# Reshaping a nanobody against an archaeal HEPN domain

Let's begin with the surface our nanobody covers. It is a largely helical face of an archaeal HEPN domain-containing protein, where exposed hydrophobic side chains lie among charged and polar ones, and where one helix runs out into a loop.

The target: MDIEECYSKGFIRKTSIDKELMKSLVKMSESKIIAINSAKIDEITISAYVSMAYDALREILEAICIGKGYKVTSHQCIGELLKTITLNFEYVEFDRMRYIRNGINYYGKEIDLEQGKELLQKILALRVKIKERELKN

The starting nanobody: QVQLQESGGGLVQPGGSLRLSCAASGSISSLSRMGWYRQPPGKQREWVATIFRNGIAVYADSVKGRFAISRDNAKNTVYLQMNDLKPEDTAVYYCNASDLSSSSWGQGTQVTVSS

A model of the two together, with the target as the first chain:
């Protein structure tokens, strides 16, 4: 799905800037990070925490979209929009994370503990990097 | 909210190593995140590394494989081991501790990588 299809299907809409929603999304993202920090990560829990870390990243990305005046209702369209409206957005890395997370959540794919730990670290690092670059507070 | 003080900066040749320390005024065992940031000359502060309470460490791409963050709860200290230093690592390095609603910053320690 490309950016034009995202608009035509109504997954991206221009809106007024909702600063309270931005703050709420950042707070929800931080709450997930706190939960991950307290986690016992093992073979049983790794898939759940990978999914939670992805959601924490997505909430930061959604907050960025709102701060630029866009409401986006599709995870794929968040990526397409940010690729279009920001410089050097890590589109390929984000799209791969989304694909893997969908495999876990919708297709029952298992993730190896060590591969899951690597992915978890990559998601957390990307989230910090993007938050620091785009939301600077 | 803890008070933070960095030390261990200095002048080093390219390829050299330094170990930065960040001493906290109180217990760090319950803090969700501690990290290092740096401000290169004439540039904005940029993220370097984060260590979570559960021991997970994450790094900026520019330092991954060369830097290692660690913590010693008995000494209330966070460390940044910096290896294979390059001129572009020259910056003031800041320690940060954060939770849901607040963050604390140290005063900074200068690292200069020059021949």
């Amino acid at each position: 799905m490309d950016i034009e299809e995202c608009y035509s299907k109504g997954f991206i809409r221009k809106t007024s800037i909702d600063k309270e929603l931005m703050k709420s999304l950042v707070k929800m993202s931080e709450s997930k990070i706190i939960a991950i920090n307290s986690a016992k990560i093992d073979e049983i829990t790794i898939s759940a925490y990978v999914s939670m870390a992805y959601d924490a990243l997505r909430e930061i990305l959604e907050a960025i979209c709102i701060g630029k005046g866009y409401k986006v209702t599709s995870h794929q369209c968040i990526g397409e929009l940010l690729k279009t409206i920001t410089l050097n957005f890590e589109y390929v890395e984000f799209d791969r994370m989304r694909y893997i997370r969908n495999g876990i959540n919708y297709y029952g794919k298992e993730i190896d503990l060590e591969q899951g730990k690597e992915l978890l670290q990559k998601i957390l690092a990307l989230r910090v990097k993007i938050k620091e670059r785009e939301l600077k507070n | 909210q803890v008070q933070l003080q960095e030390s261990g900066g200095g002048l080093v040749q390219p390829g050299g190593s330094l170990r930065l320390s960040c001493a906290a005024s109180g217990s760090i065992s319950s803090l969700s995140r501690m990290g290092w940031y740096r401000q290169p000359p004439g540039k904005q502060r940029e993220w370097v590394a984060t260590i979570f309470r559960n021991g997970i460490a994450v790094y900026a791409d520019s330092v991954k494989g060369r830097f290692a963050i660690s913590r010693d709860n008995a000494k209330n200290t966070v460390y940044l081991q910096m290896n294979d230093l390059k001129p572009e690592d020259t910056a003031v390095y800041y320690c940060n501790a954060s939770d849901l609603s607040s963050s604390s910053w140290g005063q900074g320690t200068q690292v200069t990588v020059s021949s």

Numbering runs sequentially along each chain, without an antibody scheme. Every structure and outcome here is a model's prediction, untested by experiment. Each mutant is built on the running best and compared with it.

## R33->K, R53->I and N54->D

In CDR1, R33 forms a salt bridge with target E30, though it sits near target R127. In CDR2, R53 hydrogen-bonds to target S38, and N54 to the target backbone at I36 and N37.

The calculation strongly disfavors this mutant, and finds no reliable placement for it. Aspartate's side chain cannot donate a hydrogen bond as asparagine's does, which may matter, but the changes come together and we can't single one out.

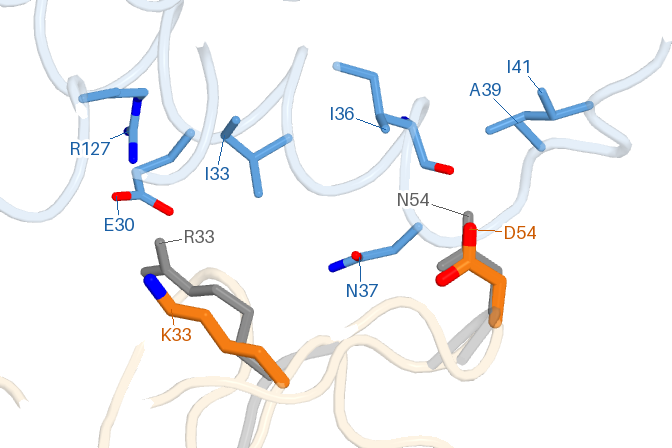
R33->K and N54->D laid onto the earlier pose near target E30, I36 and N37, with old side chains gray, new ones orange and target residues blue. Dashes in these pictures mark polar contacts in a single prediction; some don't hold up in repeat predictions, and the text doesn't count them.

## F52->H, Y59->T and L100->I

F52, in CDR2, rests against target I33, N37 and L124, while Y59 has no lasting contact. L100, in CDR3, spans target K27, E30 and I34.

By the model, this mutant is less likely to bind. H52 hydrogen-bonds to target N37 but leaves I33 and L124, and I100 keeps only target I34. The new polar contact probably doesn't repay the lost packing.

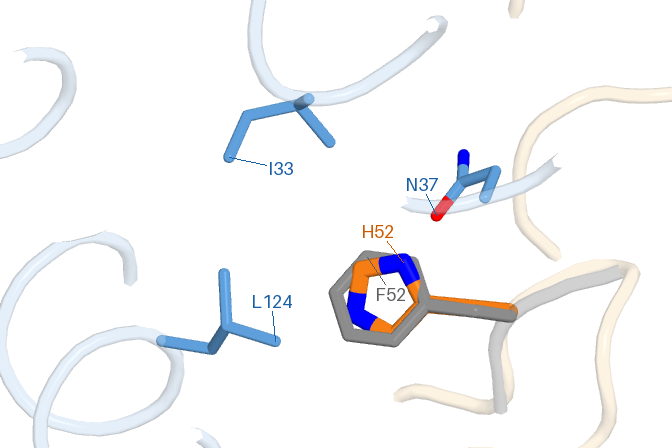
F52->H beside target I33, N37 and L124.

## R33->S, F52->Y and N54->A

Here we alter the binder's salt bridge to target E30, its ring against I33, N37 and L124, and its amide at the I36 backbone.

The combination is predicted to be deleterious. S33 has no steady partner, Y52 loses target L124, and A54 touches target N37 without the former hydrogen bonds. Losing those bonds is one plausible cause.

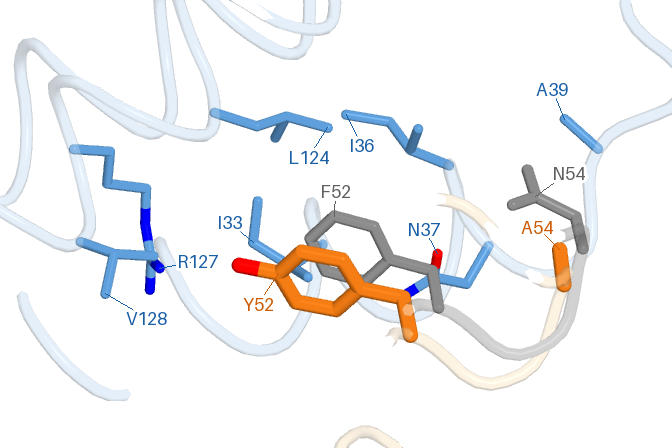
F52->Y and N54->A near target I33, I36, N37 and L124.

## R53->K, S98->K and S101->L

R53 is the binder's hydrogen-bond partner for target S38. The two serines, in CDR3, make no steady contact.

The calculation favors this mutant, and it becomes the running best. K53 now leans on target N37, K98 just grazes target E132, and L101 lies against target K27. Lysine's long hydrocarbon stem is a reasonable partner for leucine, so that added contact may contribute.

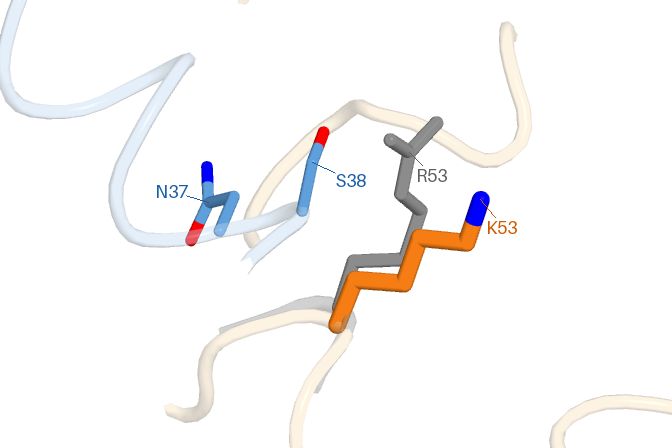
R53->K beside target N37 and S38.

## F52->A

Now we take the ring off binder F52, where it meets target I33, N37 and L124.

This change is predicted to be beneficial, and we carry it forward. A52 touches only target N37, but binder S32 now reaches target I34, and binder N54 gains a hydrogen bond to the N37 backbone. Perhaps the smaller residue lets the neighboring loops settle against the helix.

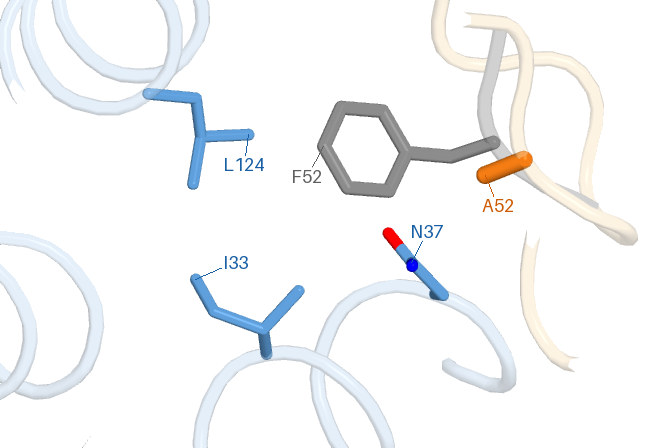
F52->A with target I33, N37 and L124.

## A52->P, Y59->L and L100->R

In CDR2, A52 contacts target N37 and Y59 brushes target A125. Binder L100 still covers target K27, E30 and I34.

The mutant is far inferior by the score, with no trustworthy pose to inspect. Proline might distort CDR2, or arginine might sit badly near target K27, but both are conjectures.

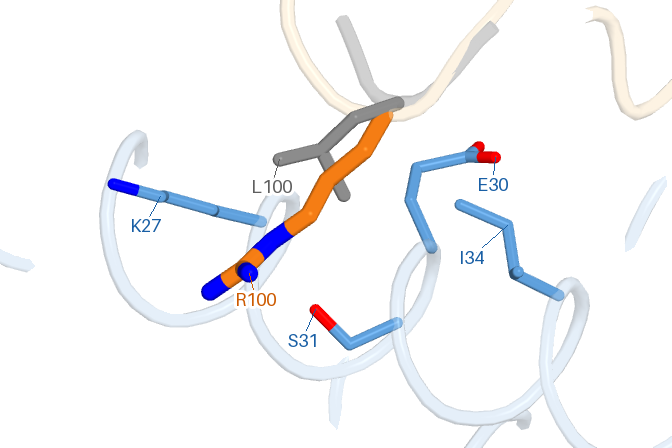
L100->R with target K27, E30 and I34.

## S32->N, A57->I and L100->G

S32, in CDR1, touches target I34. A57, in CDR2, hydrogen-bonds through its backbone to target Q121, and L100 lies across target K27, E30 and I34.

The model rates this mutant more likely to bind, so all three changes stay. N32 nestles against target I34 and N37, hydrogen-bonding to N37 and the I34 backbone. I57 keeps the backbone bond. G100 gives up most of its contact, while binder L101 picks up target E30. The new hydrogen bonds may outweigh the lost leucine.

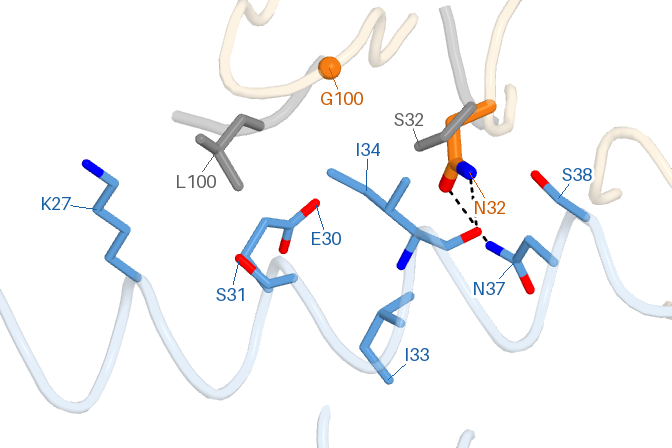
S32->N and L100->G near target E30, I34 and N37.

## R33->S, I56->L and V58->I

Binder R33 pairs with target E30 and touches I33, with the target's positive R127 nearby. In CDR2, I56 only skims the target, including L120, Q121 and L124, and V58 contacts Q121.

This mutant is superior by the score and takes over as the running best. L56 fits against target L120 and Q121, and I58 against Q121, L124 and A125, while S33 hardly reaches target N37. Fuller hydrophobic packing, perhaps with less repulsion from R127, seems to compensate for the salt bridge.

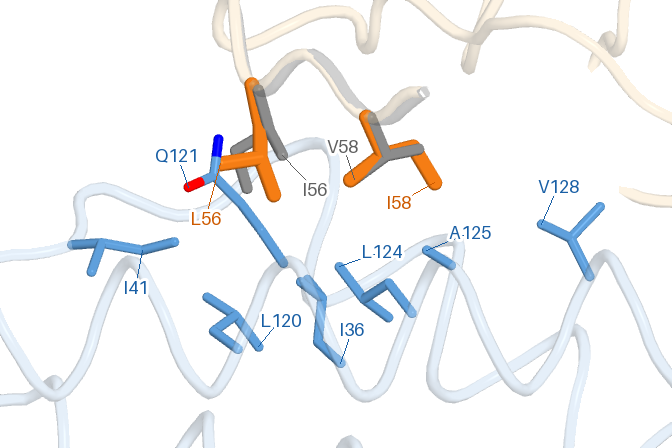
V58->I and I56->L with target L120, Q121, L124 and A125.

## K53->Q, N54->R and G100->Y

Binder N54 now hydrogen-bonds to the target backbone at I36, N37 and A39. K53 lightly touches target N37 and S38, as G100 does I34.

The calculation disfavors this mutant by a wide margin. The nanobody adopts a different pose, with R54 pairing with target D2 and E4, and Y100 bonding to target K83 and D95. I read those contacts as a sign that the original fit has been disrupted, possibly through losing N54.

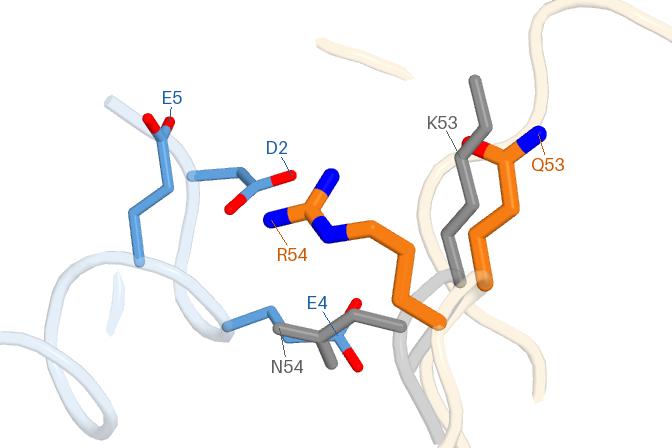
N54->R and K53->Q near target D2, E4 and E5, with the old binder laid onto the new pose.

## N32->V, I58->A and L101->W

N32 hydrogen-bonds to target I34 and N37, I58 covers target Q121, L124 and A125, and L101 meets target K27 and I34.

The predicted effect is strongly deleterious. V32 loses the hydrogen bonds, A58 retains only target A125, and framework contacts with target E132 and R133 disappear. W101 adds target E30, and binder D61 pairs with target K129, but these gains apparently fall short.

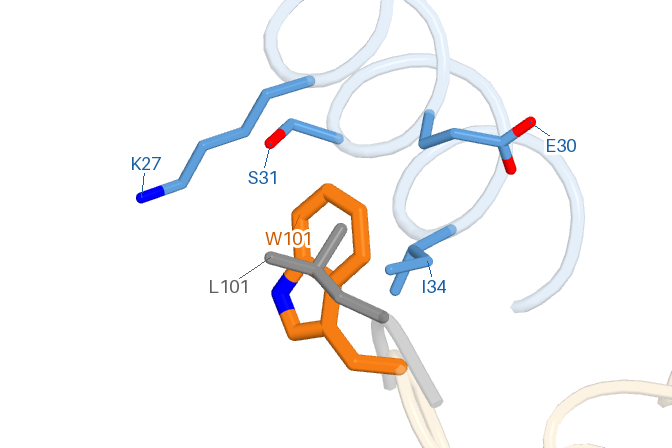
L101->W beside target K27, E30 and I34.

## N54->D

This time the only change is to the binder amide that bonds to the target backbone at I36, N37 and A39.

By the model, the mutant is much less likely to bind, and it has no dependable pose. Aspartate has nearly the same shape, so chemistry is the likely reason. Backbone carbonyls at the end of a helix welcome a hydrogen-bond donor, and we have offered them a negative charge.

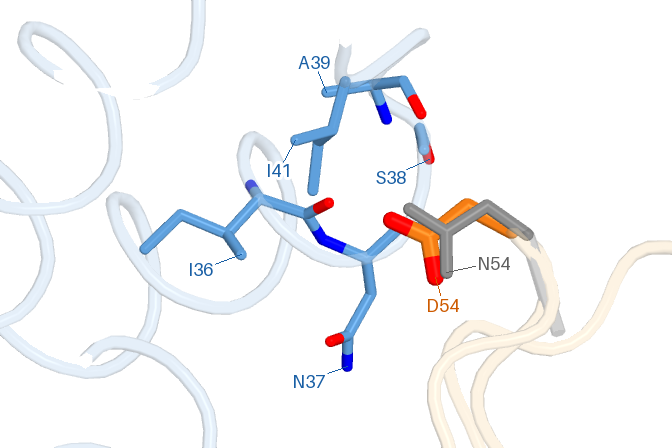
N54->D laid onto the earlier pose beside target I36, N37 and A39.

## A52->M, D99->R and S103->D

A52 sits against target N37, while D99 and S103, in CDR3, have no steady partners.

The result is about neutral in the calculation, and the running best stands. M52 reaches target L124, but binder N32 and N54 lose some hydrogen bonds, with N32 gaining another through its backbone. A larger residue can evidently fit at 52, perhaps trading polar contacts for packing.

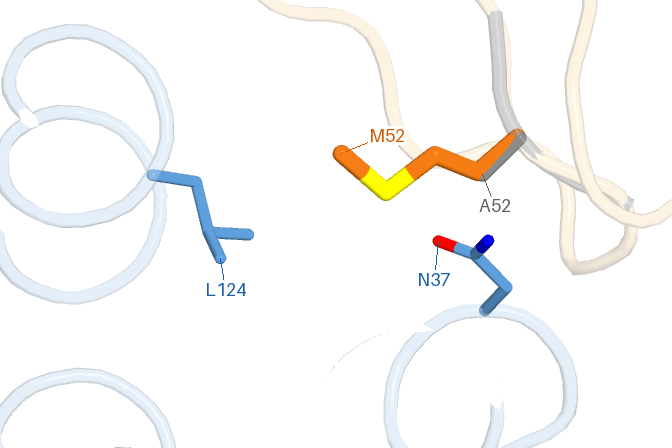
A52->M with target N37 and L124.

## N32->S, L56->P and L101->F

These changes involve all three CDRs: N32 at target I34 and N37, L56 at target L120 and Q121, and L101 at target K27 and I34.

By the score, this mutant is greatly inferior, and the model cannot place it with confidence. Serine's shorter reach or proline's constraint on CDR2 could be responsible, but we have no contacts to decide by.

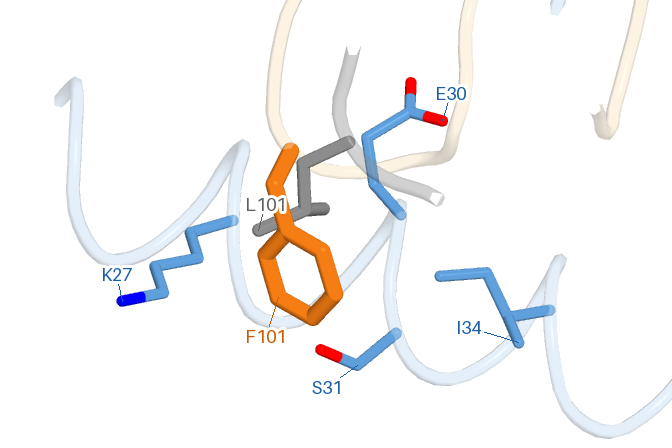
L101->F with target K27, E30 and I34.

## K53->V

K53, in CDR2, makes only glancing contact with target N37 and S38.

The model finds this mutant about as likely to bind, so we keep lysine. Valine touches the same residues just as lightly, and binder N32 gains a hydrogen bond to target S38. The side chain at 53 seems to matter little here.

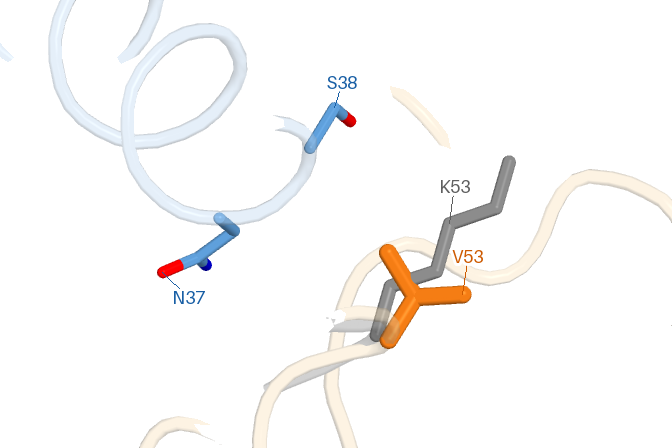
K53->V beside target N37 and S38.

## G55->D, D99->L and S102->R

G55 is in CDR2, D99 and S102 are in CDR3, and none holds steadily to the target.

The mutant is predicted to be neutral and isn't carried forward. The new residues also stay clear of the target. Binder N32 loses its hydrogen bonds and binder K98 approaches target K131, so the contacts don't readily explain the tie.

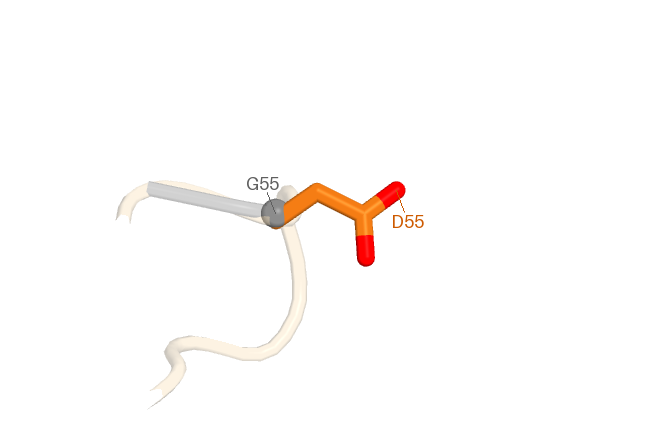
G55->D, with no target residue near enough to draw.

## What this target wants

The best design overall is the one reached with R33->S, I56->L and V58->I. It also carries S32->N, F52->A, R53->K, A57->I, S98->K, L100->G and S101->L. The calculation favors it greatly over the start, and its interface is confidently predicted.

Its sequence: QVQLQESGGGLVQPGGSLRLSCAASGSISSLNSMGWYRQPPGKQREWVATIAKNGLIIYADSVKGRFAISRDNAKNTVYLQMNDLKPEDTAVYYCNAKDGLSSSWGQGTQVTVSS

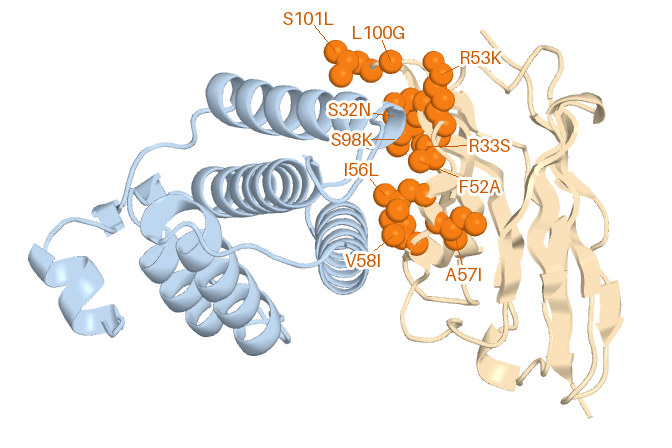
The final complex, with the target pale blue, the binder pale orange and side chains that differ from the start as orange spheres.

So what do the predictions favor? Around target N37, they favor neutral amides that can bond to exposed backbone. The clearest case is binder N54, where aspartate alone brings a large loss. Asparagine also appears to suit binder position 32, though that evidence comes from combined changes, and its hydrogen bonds can vanish without an overall penalty. At binder 52, alanine is preferred to phenylalanine, and methionine is tolerated in combination.

On either side, the predictions favor aliphatic packing: binder L56 and I58 along the target helix from L120 to A125, and L101 against target K27 and I34. The framework completes the interface, with W47 on target A125, V128 and K129, Y37 and R45 at target E132, and Q44 at the target's R133 backbone.

Binder positions 53, 55, 99, 102 and 103 look permissive, and the salt bridge to target E30 appears dispensable. The predictions argue against a charge at binder 54 and, more tentatively, against proline at 52 or 56 and against trimming the side chains at 32 and 58.